Client: The site is a stretch of helix and nearby loops, where small residues and exposed hydrophobic side chains sit among charged and polar ones. How does a binder cover the greasy parts and still satisfy their polar neighbours? The target is a RusA family crossover junction endodeoxyribonuclease from Scytonemataceae, possibly just one domain of it.

Target sequence: MLEFWIEGRAIGKARPRFGRNGVVHTARGYGAWKSDAVLQLIRLNLPEAPKPARIECYFVNFASSDVDNLVGAVLDALVQGGVLGNDSSSYITAASGTFARTKGKRGEEKPIGVLVRILPAQIEYIDLDLKAFAA

Starting minibinder, 76 residues: REEEEELEEEIRYLIEIIYKAFRVFIDLVRALINTKDPKERKRLFRRIRVIAEIIREDIEELIEDLEELREVRENQ

The predicted pose of the binder on its target:
């Protein structure tokens, strides 16, 4: 199991928008956040994640409307930083995001960032009976 | 106005990130020069390439942000 902290408010990759000359833009600030996150990952000197893996993200002491975009941003950083080889199903069986808060003293500045846990995983098999969902 | 302030803040943040990335790049190059172990050299080369990619991407984004800032100011 790997567990580490990425300091800073994560910014999700929004839908591309087109500029005046057809230039494609991501959400404002996404690139800078991802670059800083990758720099932090490199300084942590983490081993490569197990294959396959399960990824848990805890977005601590900040709010956002799009938890799935935040999980995607963390996965992008993990891939670019070399912790993950790829974010496909052959490398990751599940990825989750949770907004979380810490308890602290009044007036004390709270940490803002992403707690990431990476656990070994295996392919899940389910028994599927589609007739159970028929009207 | 609000857009101009948000854009200016992003530009300042991006400049900080580019500076930090350059420091990491320099540290990794110095480590590479002083390292003889083939496995560690390969690992350092890989990281240096990642940092170089980050610097390039961030500079391109900075240039785009500066062009956008000019347009916002001209439309006021």
């Amino acid at each position: 199991m790997l567990e580490f902290w990425i300091e800073g408010r994560a910014i999700g990759k929004a839908r591309p928008r087109f500029g005046r000359n057809g230039v494609v833009h991501t959400a404002r600030g996404y690139g800078a956040w991802k670059s800083d996150a990758v720099l932090q990952l490199i300084r942590l000197n983490l081993p490569e994640a197990p294959k396959p893996a399960r990824i848990e993200c805890y977005f601590v002491n900040f709010a956002s409307s799009d938890v799935d975009n935040l999980v995607g941003a963390v996965l992008d950083a993990l891939v670019q930083g070399g912790v993950l080889g790829n974010d496909s199903s052959s490398y990751i069986t599940a990825a989750s995001g949770t907004f979380a808060r810490t308890k602290g003293k009044r007036g004390e500045e709270k940490p803002i960032g992403v707690l990431v846990r990476i656990l070994p995983a295996q392919i899940e098999y389910i028994d599927l009976d589609l007739k159970a969902f028929a009207a | 106005r609000e857009e101009e302030e948000e854009l200016e803040e992003e530009i300042r943040y991006l400049i900080e990130i580019i500076y930090k990335a350059f420091r990491v790049f320099i540290d990794l190059v110095r480590a590479l020069i002083n390292t003889k172990d083939p496995k560690e050299r390969k690992r350092l080369f890989r990281r240096i390439r990642v940092i170089a990619e980050i610097i390039r991407e961030d500079i391109e984004e900075l240039i785009e942000d500066l062009e956008e800032l000019r347009e916002v100011r001209e439309n006021q």

Consultant: The starting design lays two helices against the site, with hydrophobic contacts to the target's A32, V38, L39 and I42, and salt bridges to its R20, R28 and D36. The structures and every shift in binding discussed here come from computation, with no measurement behind them.

Client: Mutations always refer to the binder. What happens with D27F, E57K and D58Q together?

Consultant: All are in the binder's helices, D27 in the first and the others in the second. D27 has no stable contact, E57 grazes the target's Q80, and D58 hydrogen-bonds to the target's S35. The variant is a poorer predicted binder, so the starting design remains the current lead. Q58 keeps the hydrogen bond, while F27 and K57 find no steady partner. The binder's I17 and R47 each lose a contact, but no single mutation can be blamed.

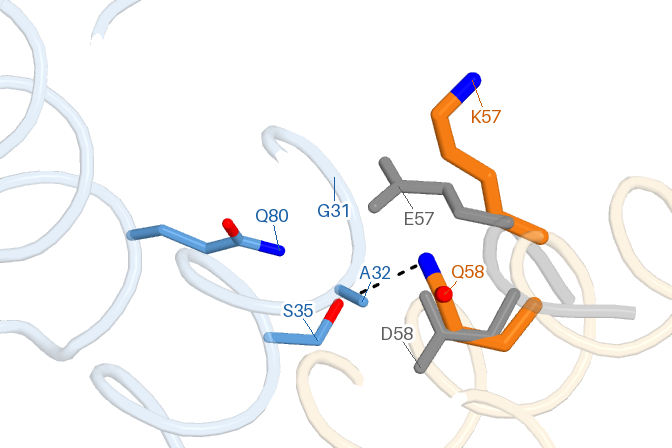
D58Q and E57K near the target's G31, A32, S35 and Q80, with old side chains gray, new ones orange and target residues blue. Dashes in these pictures mark polar contacts in a single prediction; the text follows the consensus of the predictions, so the two can differ.

Client: How about L14Y with R43K?

Consultant: L14, in the first helix, rests against the target's A32, and the binder's R43, in the second, hydrogen-bonds to the target's N45. Predicted affinity is higher, and this variant becomes the current lead. Y14 covers both G31 and A32 of the target, whereas K43 only brushes N45. The binder's Y13 also reaches the target's W33, though some second-helix contacts lapse. A flat ring may suit a patch with so little side chain, but the two mutations share the credit.

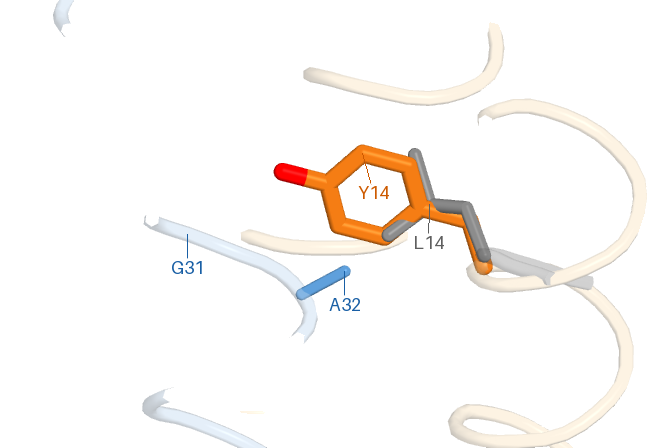
L14Y beside the target's G31 and A32.

Client: And A21L alone?

Consultant: A21, in the first helix, sits against the target's L39. The mutation is predicted to be strongly deleterious. L21 still touches L39, but the binder's K20 loses its salt bridge to the target's D36, and the binder's I17 and V24 each give up a contact. The space probably fits a methyl group, and leucine wedges that helix out of place.

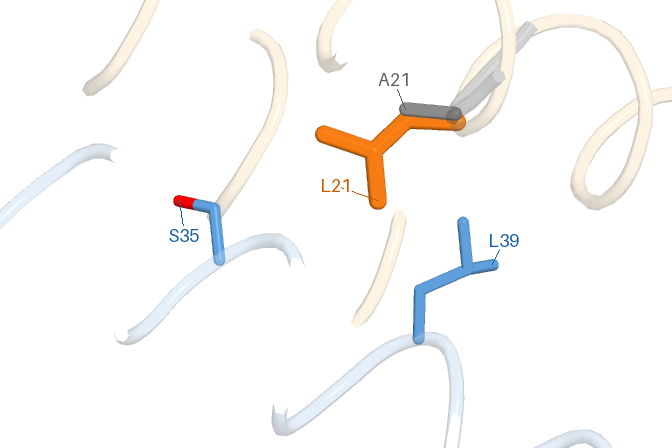
A21L with the target's S35 and L39.

Client: What does D58H with E71Q do?

Consultant: D58 has its hydrogen bond to the target's S35, and E71, farther along the second helix, forms a salt bridge with the target's R20. Predicted affinity is much lower. H58 only skims the target's G31, A32 and S35, Q71 has no lasting contact, and the binder's E10, Y13 and Y14 lose interactions too. Crowding by the ring, loss of the charge pair, or both could be responsible.

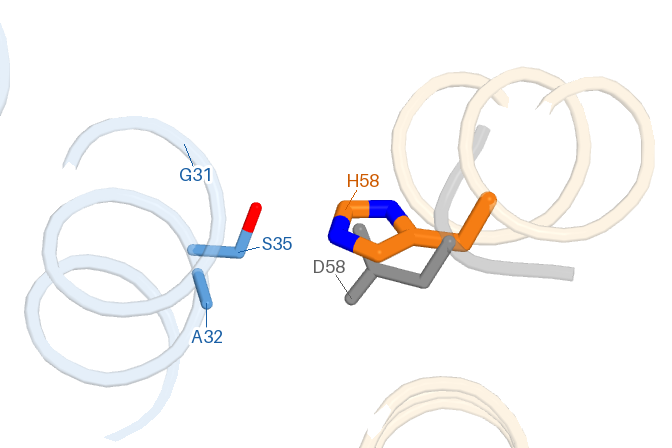
D58H near the target's G31, A32 and S35.

Client: Suppose the only mutation is E57D.

Consultant: In the current lead, E57 has no steady contact with the target. The mutation is predicted to be neutral and is not kept. D57 makes no contact either, so shortening this acid seems to matter little.

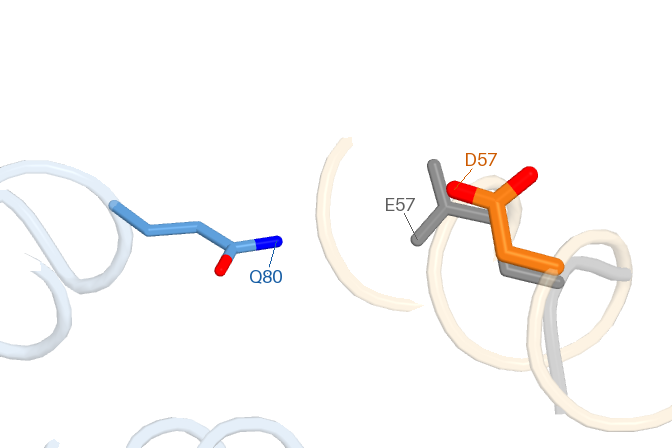
E57D and the target's Q80.

Client: What about E6D and R47F?

Consultant: E6, early in the first helix, just reaches the target's R28. R47, in the second, lies against the target's I42 and N45 and hydrogen-bonds to the latter. Predicted affinity is about the same, and the current lead stands. D6 remains marginal, and F47 touches I42 alone. The binder's K43 picks up a hydrogen bond to N45, which may offset the one lost.

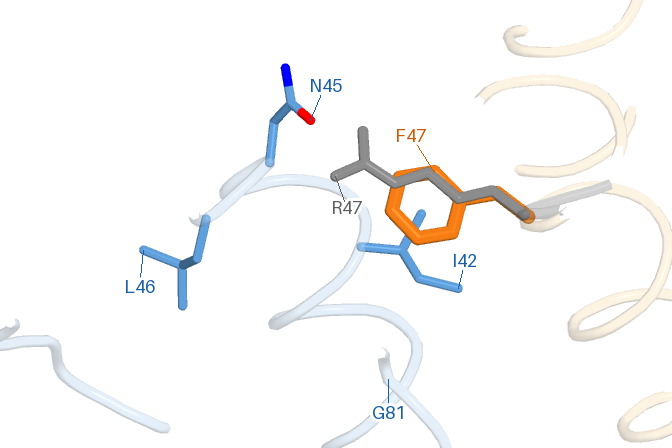
R47F among the target's I42, N45, L46 and G81.

Client: Does the charge reversal E64K change anything?

Consultant: E64, in the second helix, touches the target's H25 in the starting design but has no stable partner in the current lead. The reversal is predicted to be neutral and is left behind. K64 is equally unengaged, which presumably explains why either charge serves.

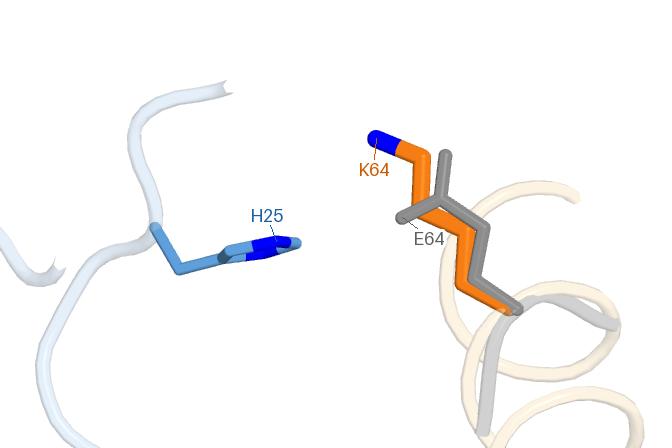
E64K and the target's H25.

Client: How does I17H fare?

Consultant: I17, in the first helix, nestles against the target's A32, S35 and D36. The variant is a far poorer predicted binder. H17 hydrogen-bonds to D36 and touches S35 and L39, but it leaves A32, and the binder's E10, Y13 and Y14 lose contacts with the target's G29, W33 and G31, respectively. A polar ring probably seats less well here than a branched hydrocarbon, and new hydrogen bonds, here and elsewhere, do not make up for it.

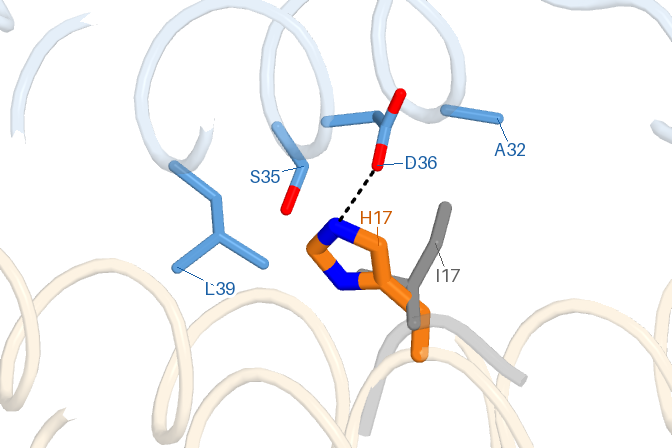
I17H against the target's A32, S35, D36 and L39.

Client: And I51T?

Consultant: I51, in the second helix, leans on the target's I42. The mutation is predicted to be beneficial and joins the current lead. T51 makes only light contact with the target's L39 and I42, while the binder's I54 now reaches L39. The smaller side chain may let the helix settle more comfortably, so that a neighbour does the packing.

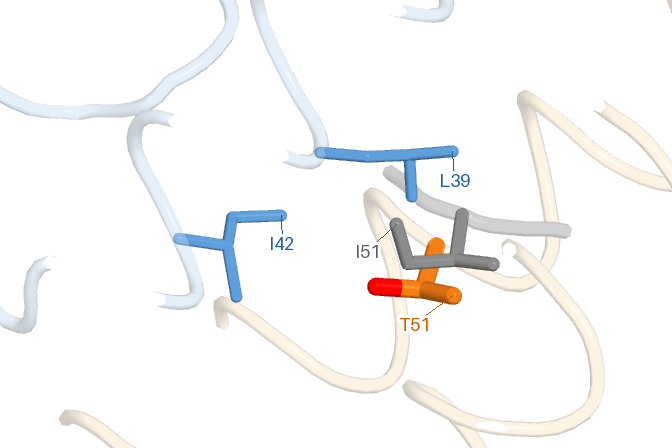
I51T beside the target's L39 and I42.

Client: What comes of E6K with Y13K?

Consultant: E6 is at the fringe of the target's R28, and Y13, also in the first helix, covers the target's A32 and W33. Predicted affinity is essentially unchanged, and neither mutation is kept. K6 still grazes R28, and K13 retains just a faint contact with A32. The contacts do not explain why losing the ring costs so little.

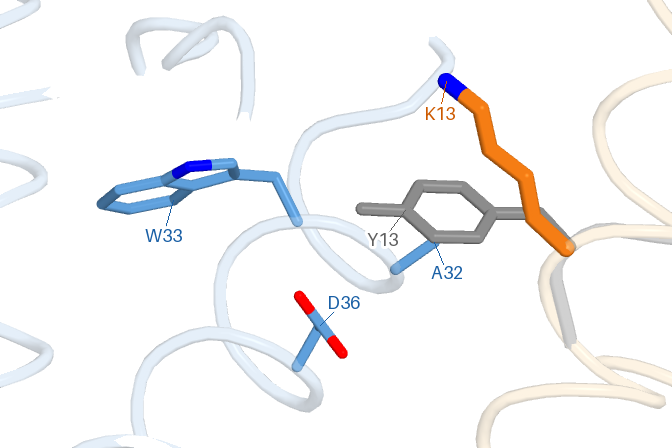
Y13K near the target's A32, W33 and D36.

Client: Take T51D, I54L and D58S together.

Consultant: Along the second helix, T51 lightly touches the target's L39 and I42, I54 fits against its S35, V38 and L39, and D58 hydrogen-bonds to its S35. The combination is predicted to be neutral, so the current lead holds. D51 contacts I42, L54 keeps the partners of isoleucine, and S58 scarcely reaches S35. The binder's K20 loses its salt bridge while other contacts form. Position 54 seems to accept either aliphatic shape, and the hydrogen bond from 58 looks dispensable in this company.

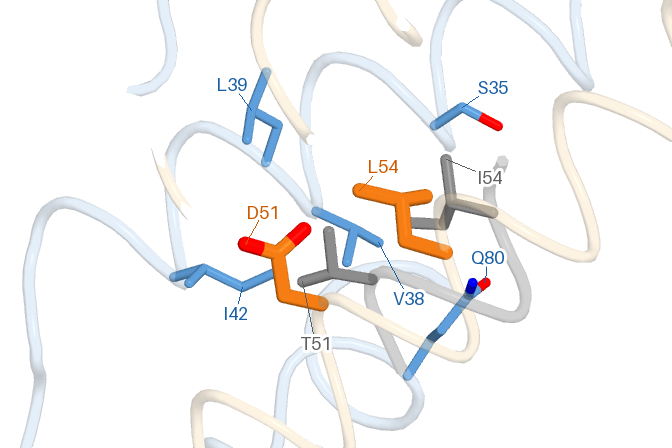
I54L and T51D with the target's S35, V38, L39, I42 and Q80.

Client: What about K20F, V24T and R47N?

Consultant: The binder's K20 pairs with the target's D36, and its V24 touches the target's L39 and R43. Its R47 lies against the target's I42 and N45, with hydrogen bonds to N45 and the L46 backbone. This variant is a better predicted binder, and all three mutations enter the current lead. F20 spreads across the target's L39, Q40 and R43, T24 keeps L39 while hydrogen-bonding to that arginine, and N47 touches I42. The binder's K43 takes over the bonds to N45 and L46, and its Y13 bonds to D36. The gain may come from covering more nonpolar surface while the polar groups find new partners, though no mutation is isolated.

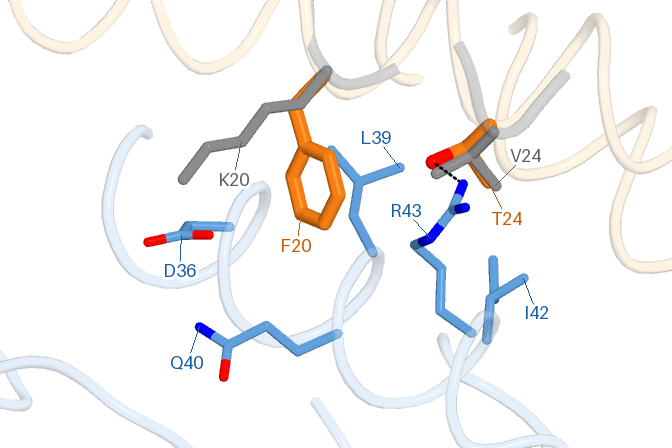
K20F and V24T with the target's D36, L39, Q40, I42 and R43.

Client: On that background, what do Y13L and A21L do?

Consultant: Y13 contacts the target's A32, W33 and D36, hydrogen-bonding to the last, and A21 sits against the target's L39. Predicted affinity is lower, and both are dropped. L13 hardly reaches A32. L21 keeps L39, but the binder's F20 and I54 lose it. Crowding at 21 is the likelier cause, given the earlier result for A21L alone, although Y13L may contribute.

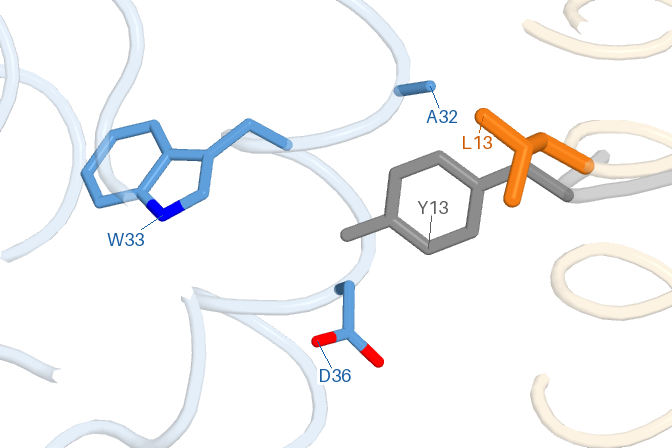
Y13L near the target's A32, W33 and D36.

Client: And F20W?

Consultant: F20 lies across the target's L39, Q40 and R43. The mutation is predicted to be neutral, and phenylalanine stays. W20 keeps only a glancing contact with L39. The contacts do not account for that tolerance, which cautions against crediting F20 alone with the earlier gain.

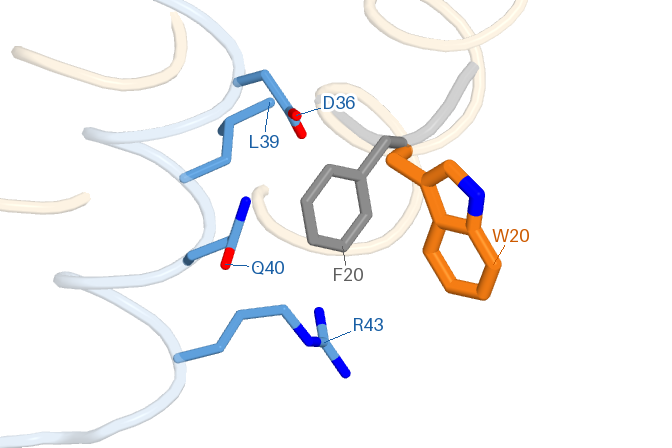
F20W with the target's D36, L39, Q40 and R43.

Client: How do Y14R, F20Y and D65N turn out?

Consultant: Y14 rests on the target's A32 and hydrogen-bonds to its backbone, F20 covers the target's L39, Q40 and R43, and D65, in the second helix, grazes the target's R28. Predicted affinity stays about level, leaving the current lead in place. R14 only brushes A32, Y20 only brushes L39 and R43, and N65 has no steady partner. The thinner contacts carry no evident cost, so neither original ring appears indispensable.

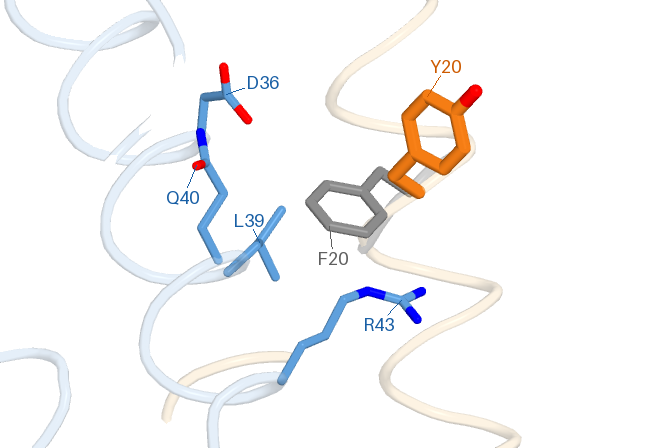
F20Y with the target's D36, L39, Q40 and R43.

Client: What happens with K43L?

Consultant: The binder's K43 hydrogen-bonds to the target's N45 and the backbone of its L46. The mutation is predicted to be neutral and is not adopted. L43 just touches N45, while the binder's I17 and T24 gain contacts. Hydrogen bonds at a loop's edge compete with water, so these may be worth little.

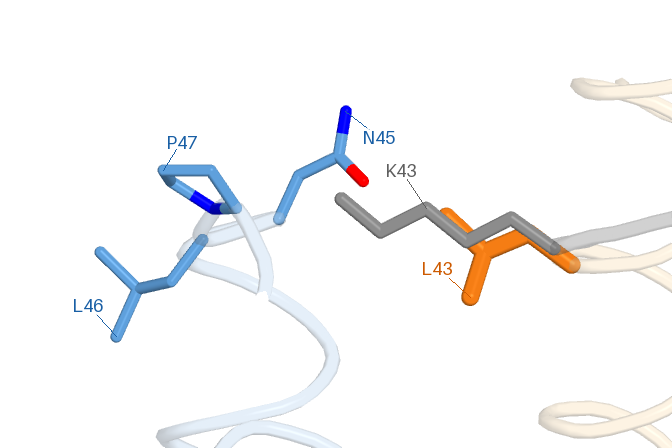
K43L beside the target's N45, L46 and P47.

Client: Which design comes out best overall?

Consultant: The one carrying L14Y, K20F, V24T, R43K, R47N and I51T. It is a far better predicted binder than the starting design, and its interface is modelled with confidence.

Its sequence: REEEEELEEEIRYYIEIIYFAFRTFIDLVRALINTKDPKERKKLFRNIRVTAEIIREDIEELIEDLEELREVRENQ

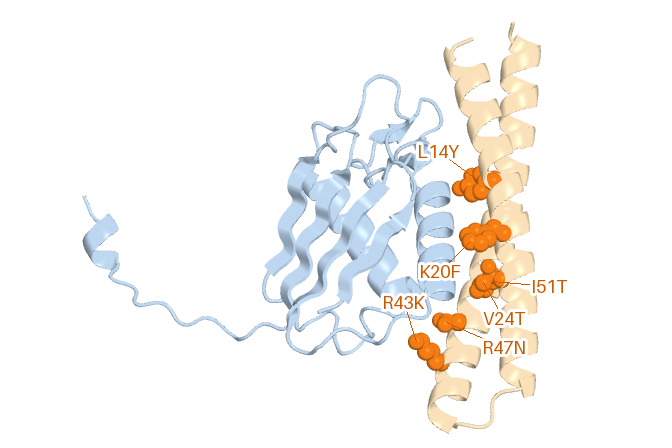
The whole final complex, with the target pale blue, the binder pale orange and side chains that differ from the start as orange spheres.

Client: So what does this target want from a binder?

Consultant: The predictions favor a close fit along the target helix from A32 to I42. The clearest preferences, each from a single mutation, are isoleucine over histidine at binder position 17, a small alanine at 21 facing the target's L39, and threonine over isoleucine at 51. The binder's V50 and an aliphatic residue at 54 complete the hydrophobic contact.

Around that core, the favored design has rings at 13, 14 and 20, although each tolerates some substitution. Its T24 and D27 engage the target's R43, and its E10 and E68 pair with the target's R28, but their individual worth is untested. Binder positions 6, 43, 47 and 64 look permissive, and 57 accepts either acid.

The predictions argue against extra bulk at 21 and a polar ring at 17. More tentatively, they disfavor larger residues at 58 and loss of the acid at 71, since those mutations come only in combinations. An added hydrogen bond is no reason to accept a side chain that disturbs the packing around it.